How do you cover an oily patch of protein when charged side chains crowd its edges? This site on the RNA polymerase subunit sigma-70 from Bacteroidota poses that problem, with aromatic rings and leucines lying among glutamates, lysine and arginine.

The target sequence: MAGSKIDEWVMQYSDMLLRYALPRVHDREIAKDLVQETFVAAWRNIDHFRGEISEKNWLYTILKNKIIDHFRKAANRLTDSLPEIGEETAFRNNGHWKSENYPAAWGIDYNQGIESKEFYEVLDQCKSKLKDLQNMVFTMKYLEGAASEEICKVLHITPSNYWVLLHRAKVQLRSCLEKNWFLR

The starting minibinder, 66 residues long: MRAIVIELLEIMRASGIISEGIMRMLIILWVDPDDYGDDDDEEERERILRRFLRLYRRMRRRRLQQ

Predicted complex (target, then binder):
Amino acid sequence: MAGSKIDEWVMQYSDMLLRYALPRVHDREIAKDLVQETFVAAWRNIDHFRGEISEKNWLYTILKNKIIDHFRKAANRLTDSLPEIGEETAFRNNGHWKSENYPAAWGIDYNQGIESKEFYEVLDQCKSKLKDLQNMVFTMKYLEGAASEEICKVLHITPSNYWVLLHRAKVQLRSCLEKNWFLR
Amino acid sequence: MRAIVIELLEIMRASGIISEGIMRMLIILWVDPDDYGDDDDEEERERILRRFLRLYRRMRRRRLQQ
Repeated sequence: MAGSKIDEWVMQYSDMLLRYALPRVHDREIAKDLVQETFVAAWRNIDHFRGEISEKNWLYTILKNKIIDHFRKAANRLTDSLPEIGEETAFRNNGHWKSENYPAAWGIDYNQGIESKEFYEVLDQCKSKLKDLQNMVFTMKYLEGAASEEICKVLHITPSNYWVLLHRAKVQLRSCLEKNWFLR
Repeated sequence: MRAIVIELLEIMRASGIISEGIMRMLIILWVDPDDYGDDDDEEERERILRRFLRLYRRMRRRRLQQ
């Protein structure tokens, strides 16, 4: 019955997960691949799902970790490779899922009201113009809630590089939002 | 000047003009000091305040027209 349950989840949650992934990665095909990998990982690890959190939140946790792994792989292409941590890290600490780290309504409530939709559409366009490391640092810090030490480790950057990249991302996003959202 | 911008954003959030998520992002981008240590610039802060006041007026007008 695990296969039947996963089929139901694919039908019910695919669009939701895709809307979460798209503003975090630049490439639509990469976002689709991460969502597919999320369902495969959920299928392989369904015995670890104990229902202590909703199916939706469990799938988000898996996808969140897949996005972080994608950022790790992207950073490795820019520097010397590090061992990939892999899926088992996401599942060995089932009782350590932090519900306060689940995304607020950003990716789920993207279409809530006309002002929210307009803001997030412009923000997404502006984020897509950032350099890769700038976007990854900003996304990990403010959308995924990662600590600066983890961000530096995953992306292979120094603390001083982290602050420069974050500052530059903020400057670029302010300028882009001023031109494209504030002036509307 | 920082406190005034935060108060304006909270007024916009409490009145339903912007969501809490939008308010948080605006604070992240324009209000929180960068940990990189940028100095205060009074002219830039006044420019930011005028931008947010213009935004508030625009969004309030749109809401009243709905």

All structures and binding outcomes here were computed, not measured. At the start, the binder's helix 2 laid I22, M25, L26, L29 and W30 across the target's hydrophobic surface, while helix 3 covered target W181 and F182 and reached toward E115 and E118. Throughout, residues numbered above 100 are the target's. Each candidate was made from, and compared with, the best design so far, called the reference.

The first candidate, I28L with D35A and D38G, was predicted to be a weaker binder than the reference. In helix 2, L28 still lay against target Y142 and added a backbone hydrogen bond to K170. In the following loop, A35 kept the contact with W163, and position 38 had no steady partner before or after. These contacts did not explain the loss.

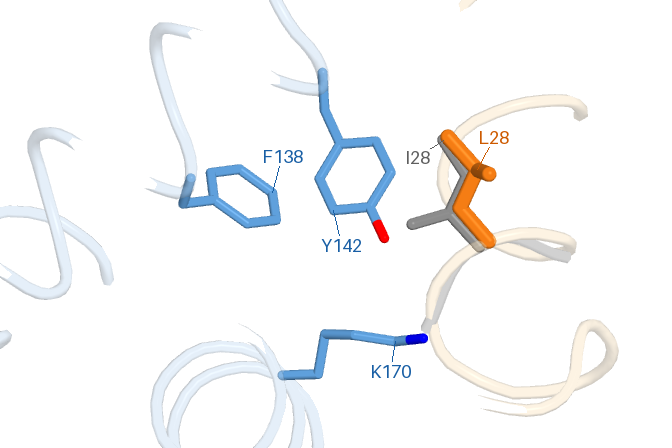
I28L, with the old side chain in gray, the new one in orange, and target F138, Y142 and K170 in blue. In every panel, a dashed line is a polar contact in that particular model; the description keeps to bonds found in a majority of the models.

The prediction for S19D placed it level with the reference. This loop serine had only grazed target S116 and Y120, whereas aspartate hydrogen bonded to both and also met Y110. Burying a carboxylate means stripping away its water, a cost that may have cancelled the new bonds.

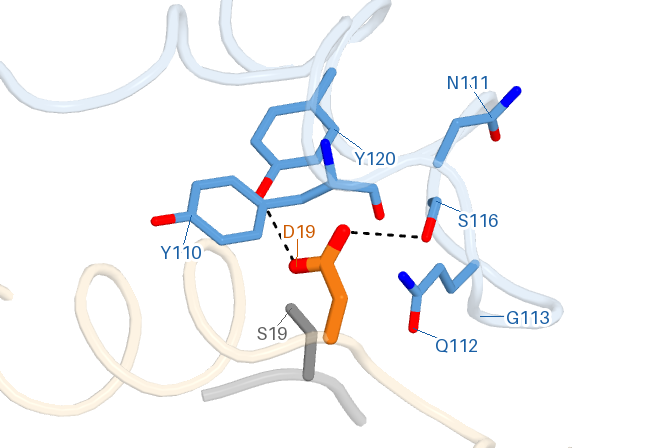
S19D beside target Y110, S116 and Y120.

According to the model, M59Y probably lowered affinity. The helix 3 methionine had rested on target E115 and W181. Tyrosine hydrogen bonded to E115 but left W181, and binder R62 lost its salt bridge to E118. A flexible side chain may suit this spot better than a rigid ring.

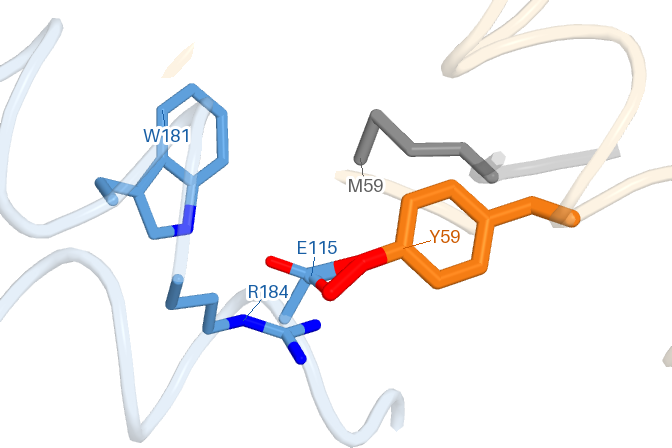
M59Y with target E115, W181 and R184.

Carrying L26I, the binder was impaired in predicted binding. Leucine had reached from helix 2 to target W181 and F182, but isoleucine made no lasting contact, and helix 3 lost some of its hold on the same pair. The two residues are isomers, so the likely issue was shape: isoleucine branches closer to the backbone.

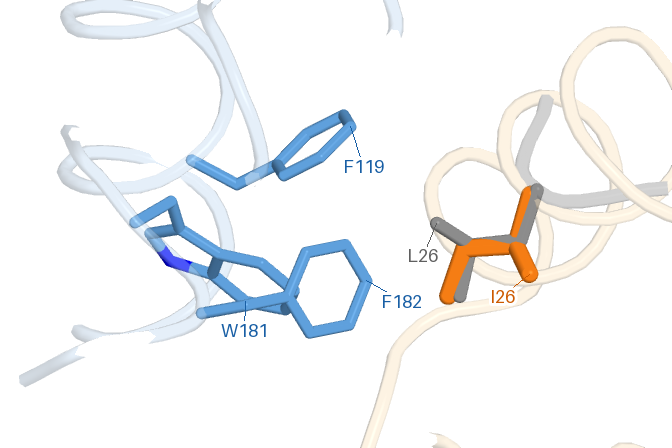
L26I with target F119, W181 and F182.

R51L was expected to leave the binder better able to bind, and it became the reference. Arginine at this helix 3 position had leaned on target F182, while leucine packed against both F182 and E178. Binder L26 also gained contact with F119. A compact nonpolar side chain plausibly made a better neighbor for the F182 ring than a long, charged one.

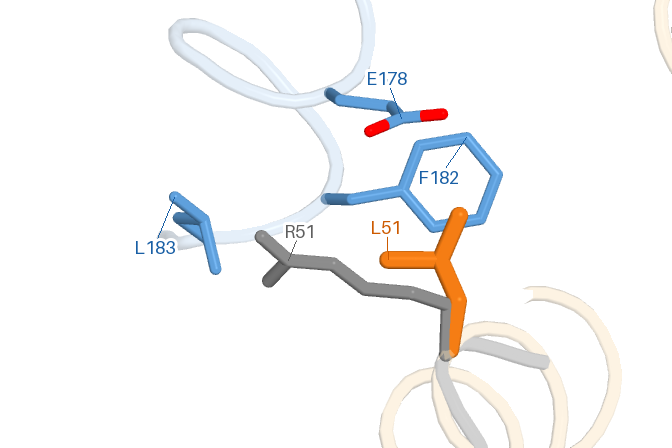
R51L with target E178, F182 and L183.

On that new background, W30Y was modelled as an equally effective binder. Tyrosine preserved the helix 2 tryptophan's packing against target R174, E178 and F182, along with its hydrogen bond to E178, although it no longer reached L177. Either aromatic hydrogen bond donor apparently served, and the reference kept tryptophan.

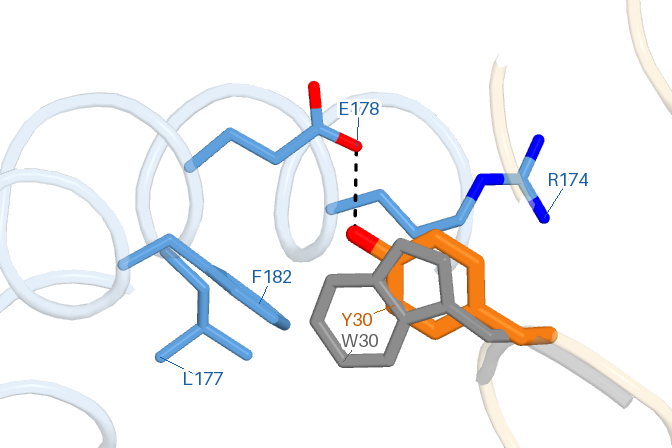
W30Y among target R174, L177, E178 and F182.

Modelling put the combination of I17F, S19L and R47P far below the reference. In the loop, F17 found no steady partner, while L19 settled against target E115 and S116. P47 gave up arginine's salt bridge to E178, and the binder shifted, with I22 leaving S116 and Y120. Proline may also have disturbed helix 3, but its effect could not be separated from the others.

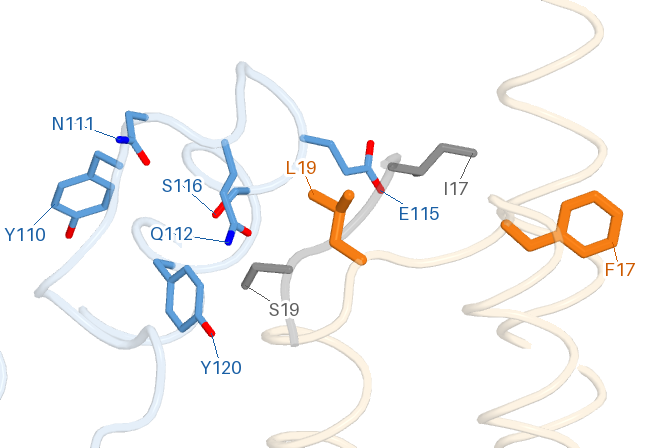
S19L and I17F with target Y110, E115, S116 and Y120.

Together, W30T, D34Y and R62H were predicted to lower affinity sharply. Of tryptophan's partners, the small threonine retained only target R174. In helix 3, H62 lost the salt bridges to E115 and E118 and the packing against I114. The loop's Y34 picked up W163, and new polar contacts formed elsewhere, but these evidently could not compensate.

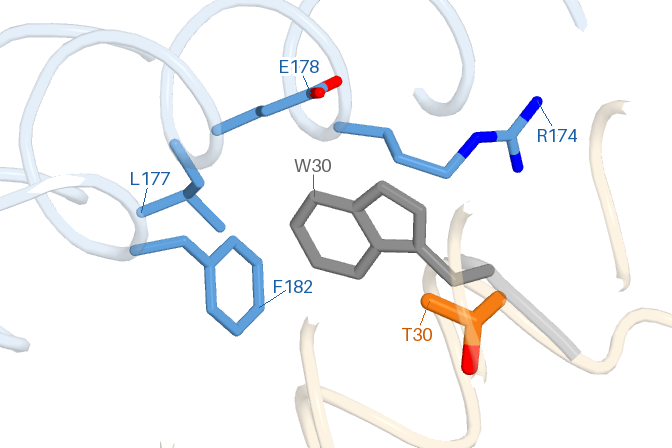
W30T with target R174, L177, E178 and F182.

With L26D, L29R and R47K, computed binding was severely impaired. The model could not place this binder reliably, so the new contacts were unknown. Previously, L26 had touched target F119, W181 and F182, L29 had touched F138, K170 and L173, and R47 had paired with E178. Putting charges into two hydrophobic positions seemed a likelier cause than exchanging arginine for lysine.

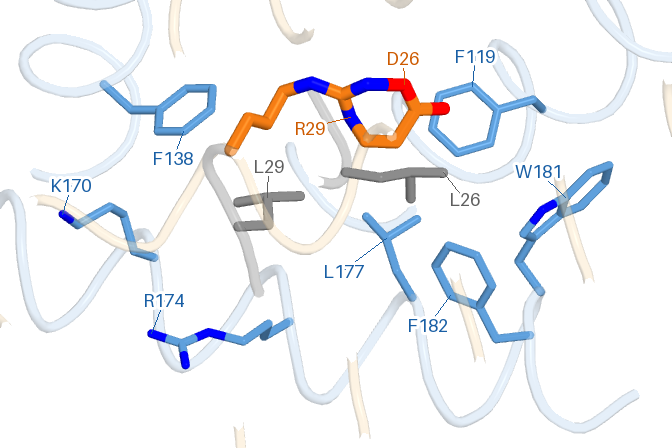
L29R and L26D with target F119, F138, K170, W181 and F182.

The R58V candidate was expected to bind just as well as the reference. From helix 3, arginine had made a salt bridge to target E115 and hydrogen bonds to the backbone of W181, F182 and R184. Valine kept none of them. This elaborate network at the target's chain end may have been worth little in competition with water.

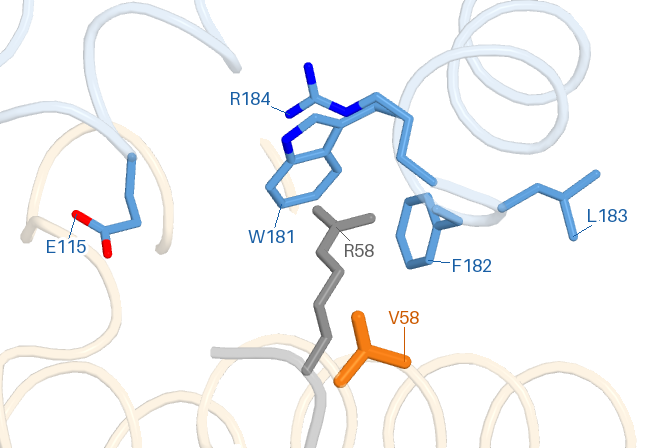
R58V with target E115, W181, F182 and R184.

R58K was predicted to be as effective a binder as the reference. Lysine held on to the backbone of target W181 and F182 and still lay against R184, but dropped the E115 salt bridge. As with valine, the position looked tolerant, and neither mutation was carried forward.

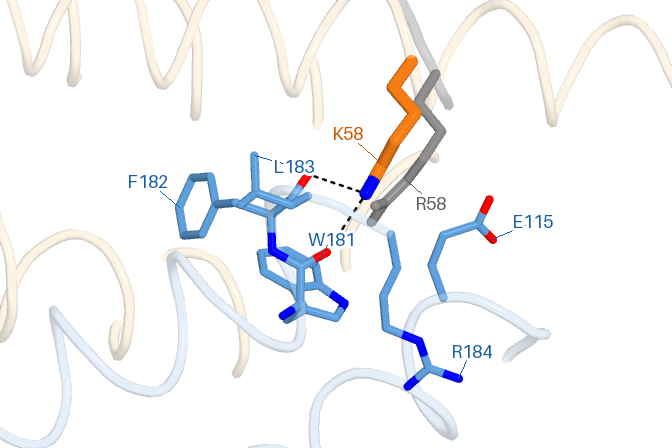
R58K with target E115, W181, F182 and R184.

The calculation placed G21R with L51N and R58K below the reference. R21 in helix 2 merely brushed target Y120, as glycine had. N51 kept F182 but lost E178, K58 retained the backbone hydrogen bonds without the salt bridge, and the binder moved on the target. Since R58K alone had been neutral, suspicion fell on the other two mutations.

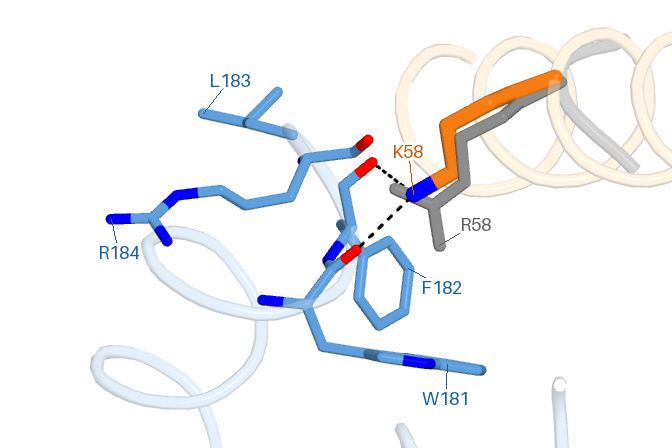
R58K near target W181, F182 and R184, with the old binder laid onto the new pose.

In the model, combining P33E, L51R and M59Y probably cut affinity by a large margin. Loop position 33 stayed off the target, R51 touched F182 but not E178, and Y59 this time packed against both E115 and W181. The candidate undid a favorable mutation and repeated an unfavorable one, so their costs may have accumulated.

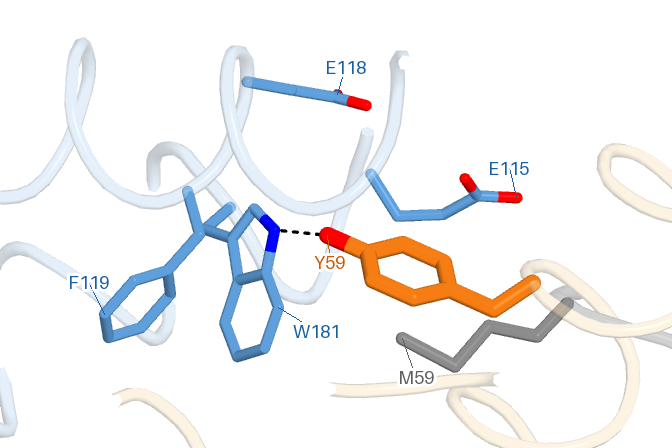
M59Y with target E115, E118, F119 and W181.

Carrying L51E, L55A and R63K in helix 3, the binder was about unchanged in predicted binding. E51 left target E178 and F182 and only skimmed R174, A55 traded W181 for E178 while keeping F182, and K63 formed a salt bridge with E115. The whole binder repositioned, perhaps offsetting the lost packing, so this said little about any one mutation. The reference stood.

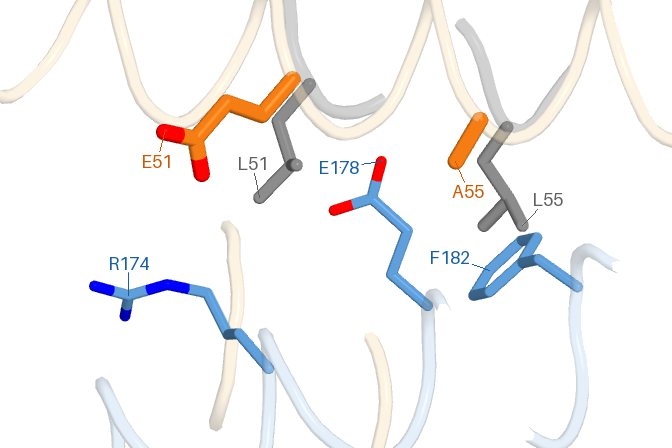
L55A and L51E near target R174, E178 and F182, with the old binder laid onto the new pose.

I22V, M25L and R60Q were together expected to make the binder better able to bind, and all three joined R51L in the reference. In helix 2, the smaller V22 kept target S116, F119 and Y120, while L25 held F119 and exchanged F138 for L143. Position 60 in helix 3 had no steady contact either way. A better hydrophobic fit along helix 2 was a reasonable reading, though no mutation was tested alone.

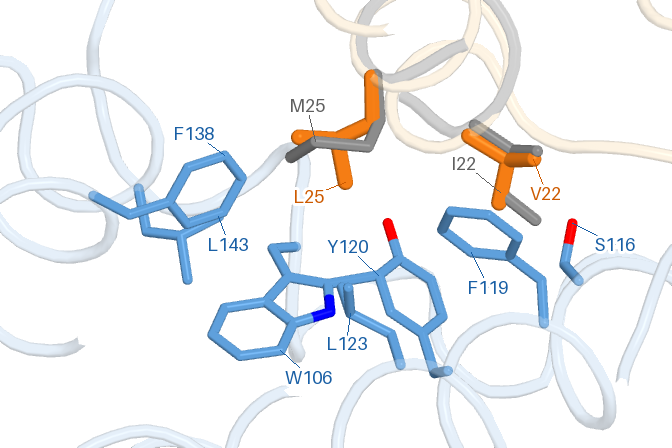
M25L and I22V with target S116, F119, Y120, F138 and L143.

G37A gave a binder computed to be about as effective as this reference. Neither glycine nor alanine engaged the target from this loop position, so the extra methyl group presumably had nothing to add. It was not kept.

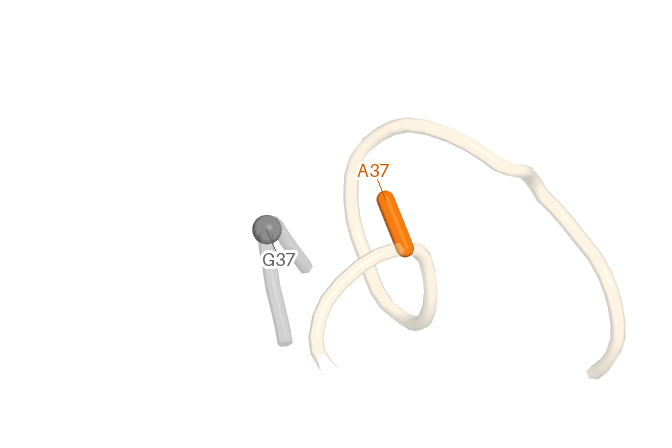
G37A, with the old binder laid onto the new pose and no target residue close enough to draw.

The prediction for L26F, I28L and R47F fell far below the reference. F26 kept target F119 and F182 but lost W181, and F47 replaced the E178 salt bridge with simple packing. L28 added F138 and a backbone hydrogen bond to K170, while the binder's I17 and S19 lost hydrogen bonds to E115 and D109. The added bulk may have unsettled the fit, and the missing charge may also have mattered.

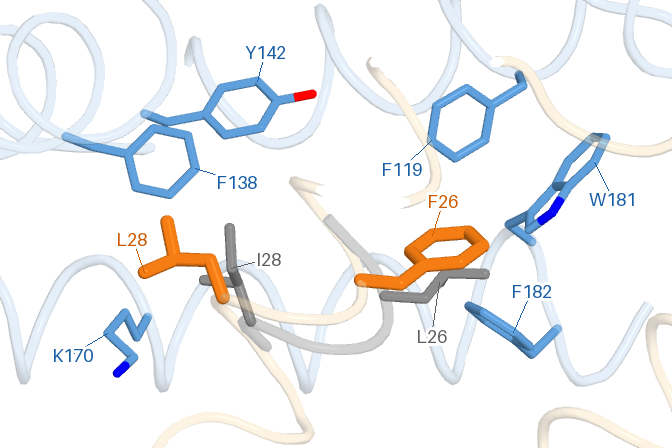
L26F and I28L with target F119, F138, Y142, K170, W181 and F182.

By the model's account, L55F probably lowered affinity. Phenylalanine touched target W181 and F182 just as the helix 3 leucine had, but binder I17 lost its packing against E115, L29 its packing against R174, and R58 its salt bridge. The larger ring may have nudged the rest of the interface out of place.

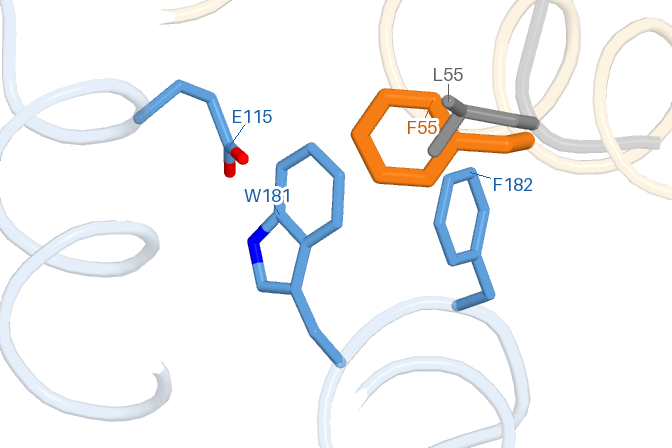
L55F with target E115, W181 and F182.

The best design overall carried I22V, M25L, R51L and R60Q. It was predicted to bind better than the start, with a confidently modelled interface.

Its sequence: MRAIVIELLEIMRASGIISEGVMRLLIILWVDPDDYGDDDDEEERERILRLFLRLYRRMQRRRLQQ

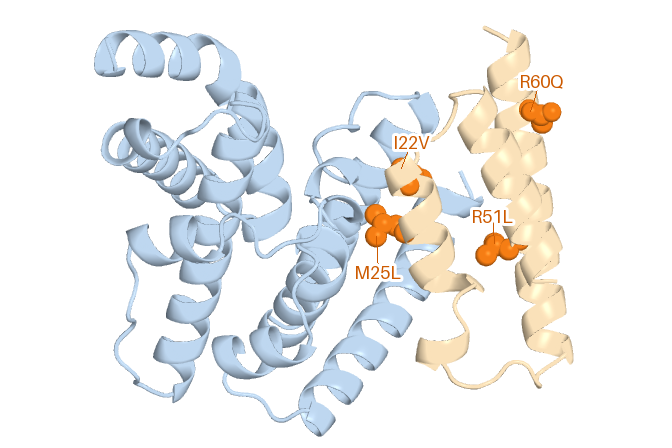
The final complex, with the target in pale blue, the binder in pale orange, and side chains that differ from the start as orange spheres.

For this target, the predictions favored a closely fitted hydrophobic face of mostly modest side chains. On the binder's helix 2, that meant V22 and L25 against target F119, L26 against F119, W181 and F182, I28 against Y142, and L29 against F138. Position 30 suited an aromatic residue able to hydrogen bond to E178. On helix 3, L51, F52, L55 and M59 surrounded target W181 and F182. At the edges, R47 and R62 paired with target glutamates, though neither was tested alone, while positions 19, 37 and 58 tolerated the single changes tried.

The predictions argued against isoleucine at 26 and aromatic rings at 55 or 59. Less directly, the combined mutations warned against charge at 26 and 29, a small residue at 30, and proline in helix 3. Above all, they favored keeping W181 and F182 snugly covered, which appeared to matter more than adding hydrogen bonds around the rim.